# Substitutions in a minibinder against NikD

The starting design is a 65-residue minibinder modelled against NikD, the nickel import ATP-binding protein of Escherichia coli O157:H7. All structures and binding effects here come from computation, not measurement.

Target sequence: MPQQIELRNIALQAAQPLVHGVSLTLKRGRVLALVGGSGSGKSLTCAATLGILPAGVRQTAGEILADGKPVSPCALRGIKIATIMQNPRSAFNPLHTMHTHARETCLALGKPADDATLTAAIEAVGLENAARVLKLYPFEMSGGMLQRMMIAMAVLCESPFIIADEPTTDLDVVAQARILDLLESIMQKQAPGMLLVTHDMGVVARLADDVAVMSDGKIVEQGDVETLFNAPKHAVTRSLVSAHLALYGMELAS

Starting design: DKEELVERAKEYGKEYFKGNDKAFEEFKELLEKAAESDDDDYDKYGTIEYTDKNGNPKVFYIRLN

Backbone model:
């Protein structure tokens, strides 16, 4: 089981360059937040790590390393890295029940696919009546149910790493708080390394140990969360922190 | 009933991609691939690239197996 995953100088291109040599390090038991505005390259960086780049986007440089050894993204996805996607409907085949998804995940990982195992994971994410949930297709579930089920799949994986791509975006305050509680619980019980992609500095303040700020396809600043909030240097970082503080009637210290 | 299931999934896709006919047509194509797949390959995905209502590029992933 890897203790560290490193992205080293990842460059991605379509008609023009999109990501310009991004380096990030994920460590077991720590949360690295990747923040930045829309179009900064955050989701593409996740997709490159997972080997699921959209058509027309290719990697032109860089590599991914597990404990210092180069590794294919395909060898990581679904085994060493569990994924929590922004759109939970993207995690499922709409023609399969939740039971089929959960069973296939367990079998691929050599884990028990028995009802007790599946029920425990579904209950861990706050879904009731696991037997009923397992019989449902994705289109029979609310977005909130699907989101929780996607997280239940990550719990079943017990992967050493998690990539959570905008896991609370588009949620109301109560639903966001519940998902954040659930992510904290996963960190406490399984202690994976997590790449947390978000634009919300409140989420960063709550979950992250380290922060990397992305702008125009580049990492413009990174450090531990305390330093980044107390002494932001780059204009983009200062803007993000300032906007967050303004929600509480506060201002950056000069 | 697999035909009924596919039609229900198409209805959900129609609402989800409302206002984006290209994305919906790609979704229907991927659905048909998923319905016909008996491939043993694990962890296959299709992608739909689209622009959301705010002008931001997005990718919708769909499992094929």
């Amino acid at each position: 089981m890897p203790q560290q995953i490193e992205l080293r100088n990842i460059a991605l291109q379509a008609a023009q360059p999109l990501v310009h040599g991004v380096s990030l390090t994920l460590k077991r038991g720590r949360v690295l937040a990747l923040v930045g505005g829309s179009g900064s390259g955050k989701s593409l960086t996740c997709a490159a790590t997972l080997g699921i780049l959209p058509a027309g986007v290719r990697q032109t440089a860089g590599e991914i390393l597990a404990d210092g050894k180069p590794v294919s993204p395909c060898a990581l996805r679904g085994i060493k890295i569990a994924t929590i996607m922004q759109n939970p409907r993207s995690a499922f085949n709409p023609l399969h029940t939740m039971h089929t998804h959960a069973r296939e995940t367990c079998l691929a990982l050599g884990k028990p696919a028995d009802d007790a195992t599946l029920t425990a994971a579904i209950e861990a994410v706050g879904l009731e009546n696991a037997a009923r949930v397992l019989k449902l297709y994705p289109f029979e579930m609310s977005g909130g149910m699907l989101q929780r089920m996607m997280i239940a799949m990550a719990v079943l994986c017990e992967s050493p790493f998690i990539i959570a791509d905008e896991p609370t975006t588009d949620l109301d305050v109560v639903a966001q708080a519940r998902i954040l509680d659930l992510l904290e619980s996963i960190m406490q019980k399984q202690a994976p390394g997590m790449l947390l992609v978000t634009h919300d500095m409140g989420v960063v303040a709550r979950l992250a140990d380290d922060v990397a700020v992305m702008s125009d396809g580049k990492i413009v600043e990174q450090g531990d969360v305390e330093t980044l909030f107390n002494a932001p240097k780059h204009a983009v970082t200062r803007s993000l922190v300032s906007a967050h503080l303004a929600l509480y009637g506060m201002e950056l210290a000069s | 009933d697999k035909e009924e299931l596919v039609e229900r999934a198409k209805e959900y896709g129609k609402e989800y991609f409302k206002g984006n006919d290209k994305a919906f047509e790609e979704f229907k194509e991927l659905l048909e691939k998923a319905a016909e797949s008996d491939d043993d390959d694990y962890d296959k995905y299709g992608t739909i690239e689209y622009t959301d209502k705010n002008g931001n590029p997005k990718v919708f992933y769909i499992r094929l197996n």

The binder's first helix lies across the target's R89, L95 and F139, and its second helix meets P94 and L95. Its first strand reaches P54 and A55 of NikD, while its second runs past I52 and M85 and forms backbone hydrogen bonds to S90 and N93. Each mutant is made from the current lead, the best design so far, and compared with it.

## 1. What does removing a hydroxyl with Y12F do?

Y12, in the binder's first helix, rests against the target's R89 and F139. The substitution is predicted to improve binding, and this mutant becomes the current lead. F12 keeps both partners, and binder Y16 now also leans on R89, suggesting that the ring suffices without its hydroxyl.

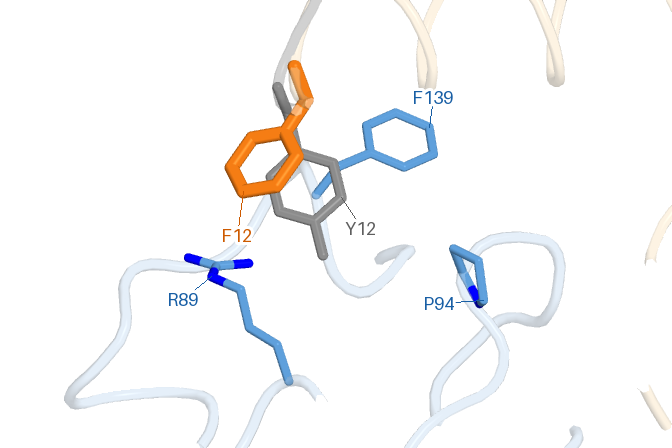
Y12F, with the old side chain in gray, the new one in orange, and target R89, P94 and F139 in blue. Only one of the repeated predictions is pictured each time, with dashes for its possible hydrogen bonds; the text follows the consensus of the predictions, so the two can differ.

## 2. Can methionine stand in for tyrosine in Y61M?

On the second strand, Y61 touches target I52, M85 and S90 and hydrogen-bonds to the I52 backbone. Computed binding goes down sharply. M61 touches only S90, so the lost packing and hydrogen bonding are probably responsible.

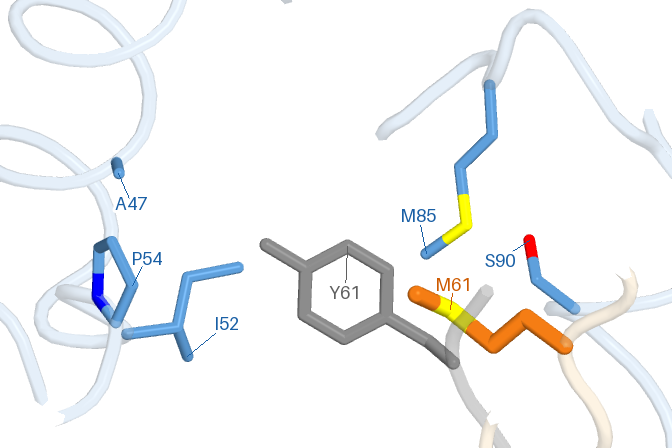
Y61M among target I52, M85 and S90.

## 3. What happens when F12R introduces a charge?

Binder F12 sits against target R89 and F139. Arginine is predicted to be very damaging, and the mutant cannot be placed reliably on NikD. A positive charge beside R89 may be repelled, and the aromatic packing is lost too.

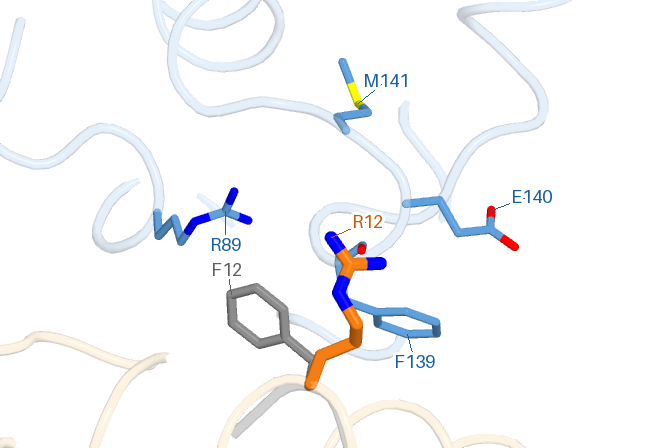
F12R laid onto the earlier design's pose, near target R89, F139 and E140.

## 4. How does the small, polar serine of F60S fare?

F60, on the second strand, lies against target N87 and R89. The mutant is a far poorer predicted binder. S60 forms a hydrogen bond to target S90, which apparently cannot make up for the missing nonpolar surface.

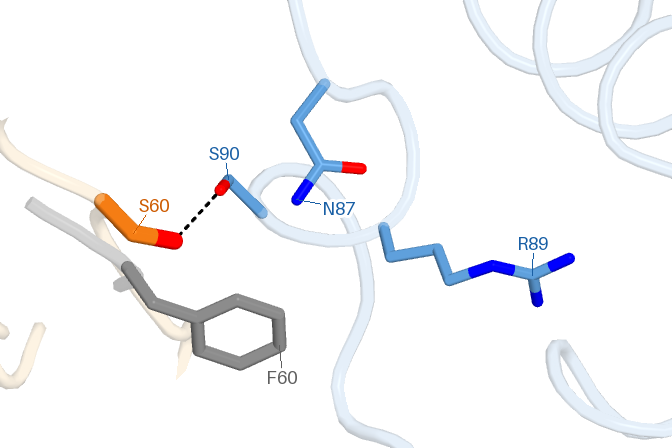
F60S beside target N87, R89 and S90.

## 5. What does trading a ring for a branch do in F12V?

The binder's F12 ring spans target R89 and F139. Valine is predicted to impair binding greatly. It touches only F139 and is probably too short to cover both partners.

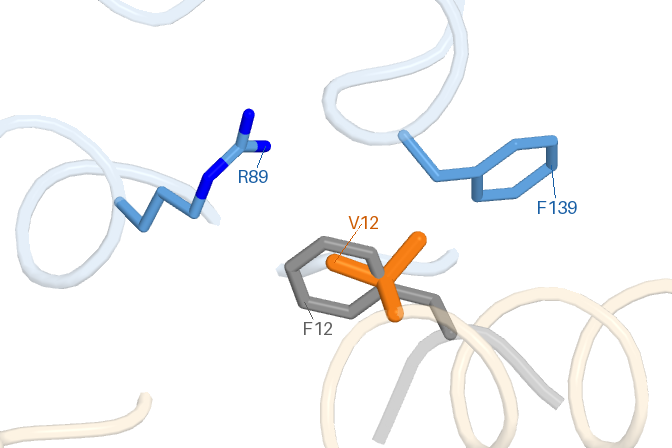
V12 and the F12 it replaces in F12V, with target R89 and F139.

## 6. Does Y16N, a shorter polar residue, make a difference?

Y16, in the first helix, hydrogen-bonds to target N87 and leans on R89. The substitution is predicted to be harmful. Asparagine only grazes these residues, likely because it lacks tyrosine's reach.

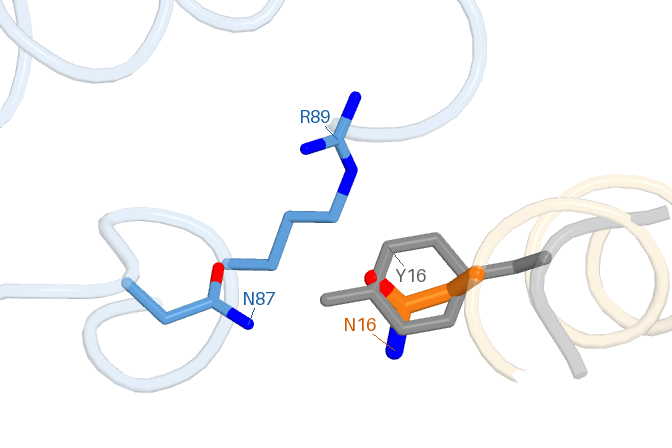
Y16N next to target N87 and R89.

## 7. What comes of adding a hydroxyl with F27Y?

F27, in the second helix, has no consistent contact with NikD. Computed binding goes up, and F27Y joins Y12F in the current lead. Y27 merely brushes target P94, so the contacts do not explain the gain.

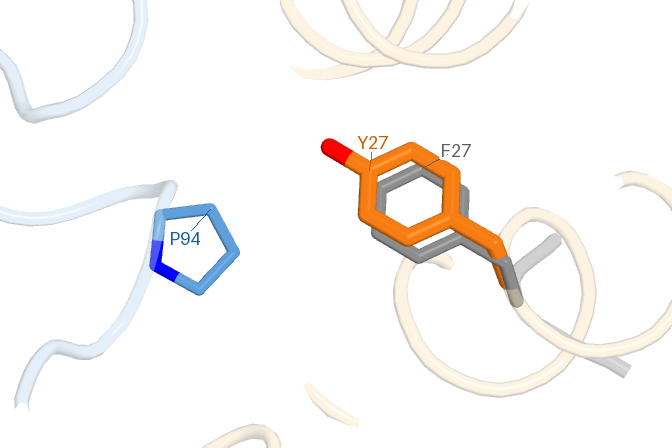
F27Y with target P94.

## 8. How does a long, charged side chain behave in V59R?

V59, on the second strand, rests on target P54. This mutant is a poorer predicted binder. R59 still meets P54, but binder E49 stops packing there, and binder N56 loses a hydrogen bond to target S38. The larger residue may unsettle its neighbours.

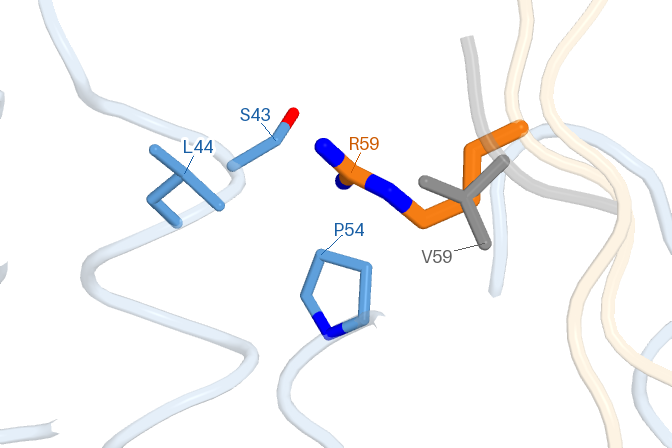
V59R near target S43, L44 and P54.

## 9. What if K58L removes a charge?

K58, also on the second strand, makes only glancing contact with target Q86. Leucine is predicted to impair binding. It finds no lasting partner, perhaps because this spot suits a long side chain with a polar tip.

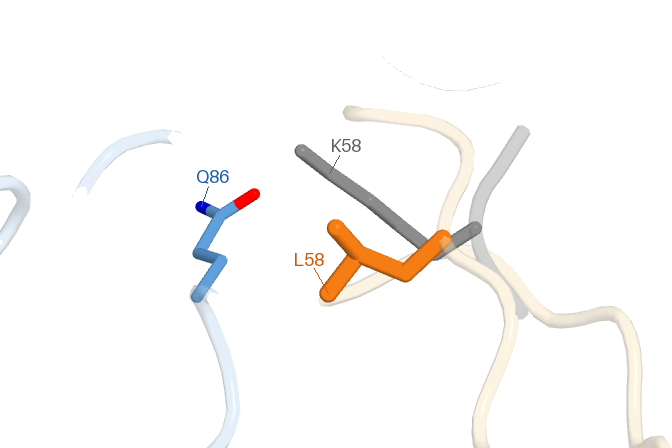
K58L alongside target Q86.

## 10. What is the effect of a larger ring-bearing residue in L5Y?

L5, early in the first helix, contacts target Y137. The substitution is predicted to be severely harmful. No dependable binding arrangement emerges, so crowding by the bulkier tyrosine is only a possible explanation.

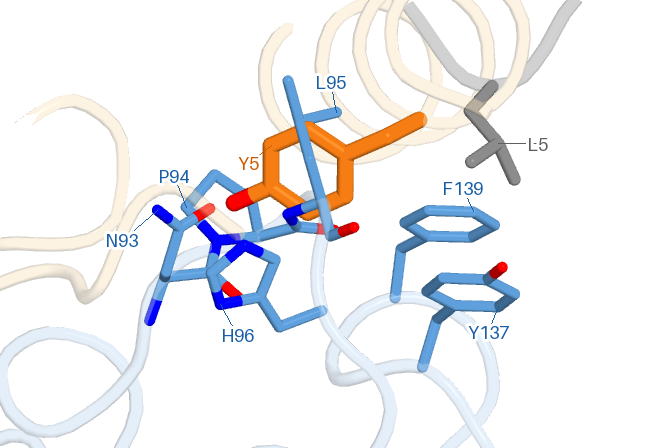
L5Y superimposed on the earlier design's pose, with target L95, Y137 and F139.

## 11. Does one extra carbon matter in V59L?

Binder V59 lies against the ring of target P54. With leucine, computed binding goes down. L59 keeps that contact, and binder Y45 even gains a hydrogen bond to the backbone of target L53, so the contacts leave the decline unexplained.

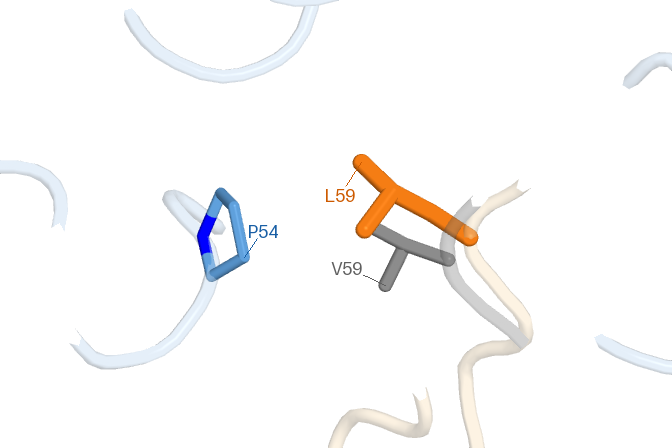
V59L against target P54.

## 12. How does the double ring of F12W compare?

Binder F12 meets target R89 and F139 with a single ring. Tryptophan makes a poorer predicted binder. It retains both partners, but binder Y16 no longer rests on R89, suggesting that the added bulk interferes with this neighbour.

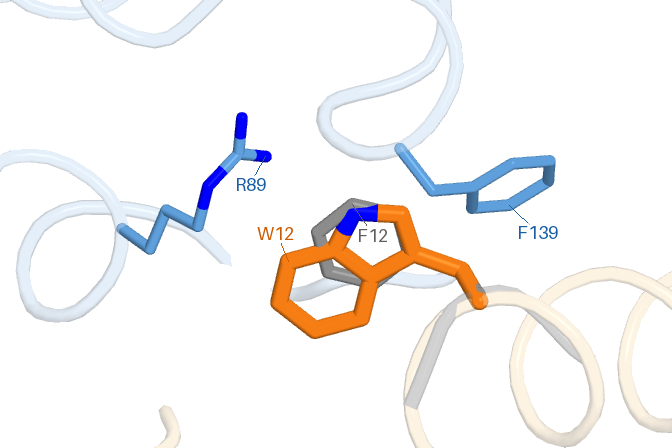
F12W beside target R89 and F139.

## 13. What follows from shortening a side chain with R63A?

R63, on the second strand, lies along target A91, F92 and N93 and forms a salt bridge with E104. Alanine is predicted to be damaging. Only the N93 contact survives, so both the arginine's length and its charge may contribute.

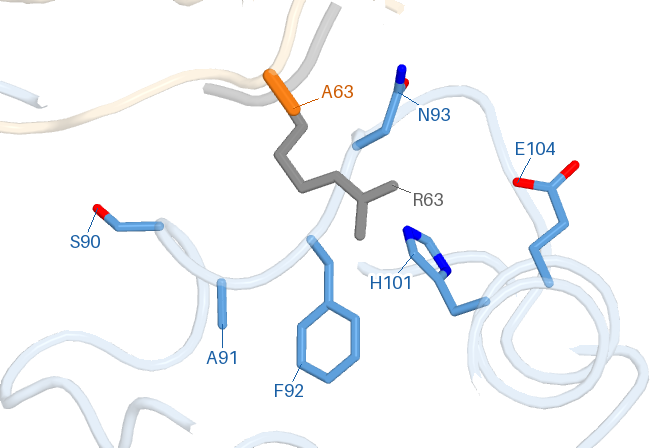
R63A among target A91, F92, N93 and E104.

## 14. Does a nonpolar residue suit the first strand in E49V?

Binder E49 touches target P54 and hydrogen-bonds to the backbone of A55. Computed binding goes down steeply, and the mutant's placement is uncertain. Valine's side chain cannot form that hydrogen bond, which may help anchor the strand.

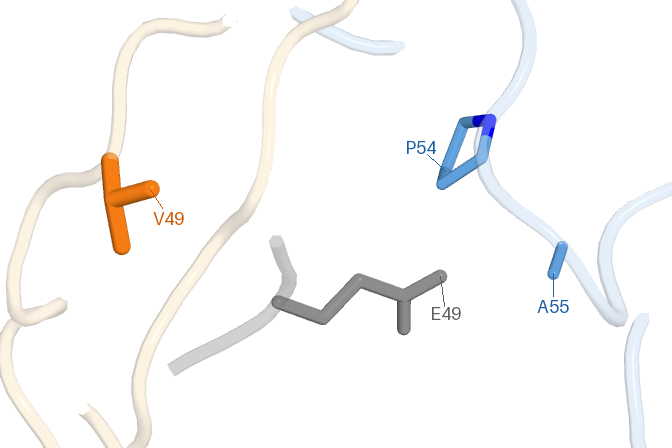
E49V overlaid on the earlier design's pose, by target P54 and A55.

## 15. What happens when leucine replaces a ring in F60L?

Binder F60 contacts target N87 and R89. The substitution is predicted to be advantageous and enters the current lead. L60 nestles against R89 and S90, while binder Y45 and R63 gain hydrogen bonds to the backbones of target L53 and A91, respectively. Leucine may let the strand settle better while supplying nonpolar bulk that serine lacks.

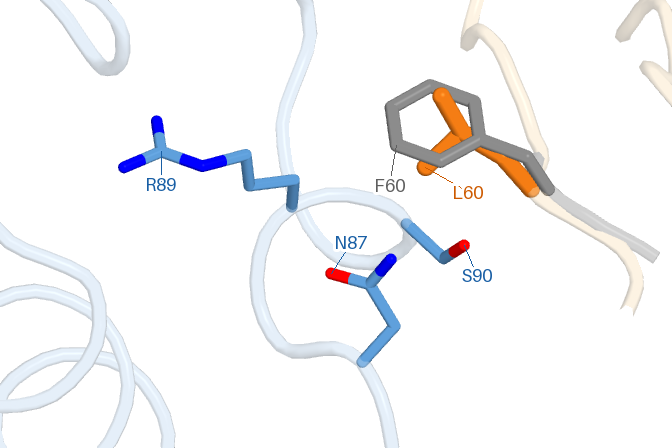
F60L with target N87, R89 and S90.

## 16. Can a smaller hydroxyl-bearing residue serve in Y61S?

Binder Y61 packs against target I52, M85 and S90 and hydrogen-bonds to the I52 backbone. Serine is predicted to impair binding. It keeps only the backbone hydrogen bond to S90, and binder Y45 and V59 also lose target contacts. As with methionine, the likely problem is that nothing replaces tyrosine's link to I52.

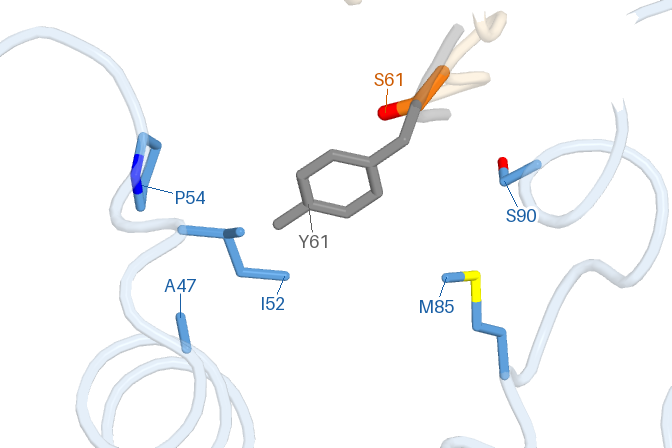
Y61S near target I52, P54, M85 and S90.

## 17. How does an aromatic residue with a hydroxyl do in L60Y?

Binder L60 sits against target R89 and S90. Tyrosine is predicted to be harmful. Y60 packs against R89 alone, and binder Y16 loses its contact with that arginine. Together with F60L, this suggests that a ring fits here less well than leucine.

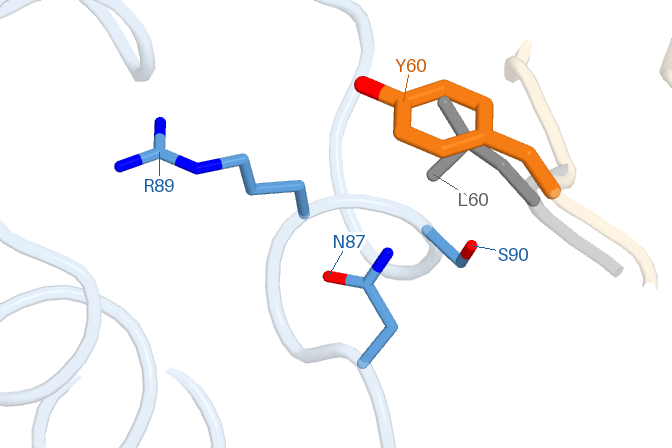
L60Y next to target N87, R89 and S90.

## The resulting design and what NikD favors

The best design carries Y12F, F27Y and F60L. It is a far better predicted binder than the start, with a confidently modelled interface.

Final sequence: DKEELVERAKEFGKEYFKGNDKAFEEYKELLEKAAESDDDDYDKYGTIEYTDKNGNPKVLYIRLN

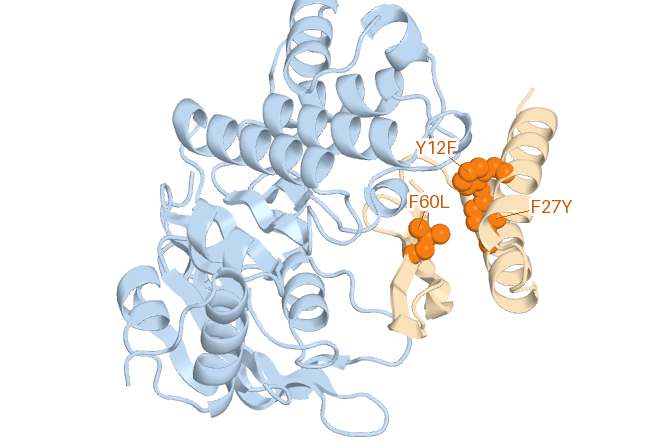
The whole final complex, with NikD in pale blue, the binder in pale orange, and the side chains from Y12F, F27Y and F60L as orange spheres.

The predictions favor an interface carried by the binder's first helix and second strand, with side chains closely matched in size. In the helix, phenylalanine at position 12 best covers target R89 and F139, tyrosine at 16 reaches N87, and leucine at 5 is much preferred to tyrosine. Along the strand, they favor lysine at 58, compact valine at 59 against target P54, leucine at 60, tyrosine at 61 reaching I52 and M85, and a long arginine at 63. Elsewhere, glutamate at binder position 49 is preferred to valine, although its contacts do not persist in the final model, and tyrosine at 27 is favored for unclear reasons.

The predictions argue against a positive charge or a short side chain at binder position 12, extra bulk at 5, 12, 59 or 60, and shortening 16, 60, 61 or 63. They also disfavor swapping the charged residues at 49 and 58 for branched nonpolar ones.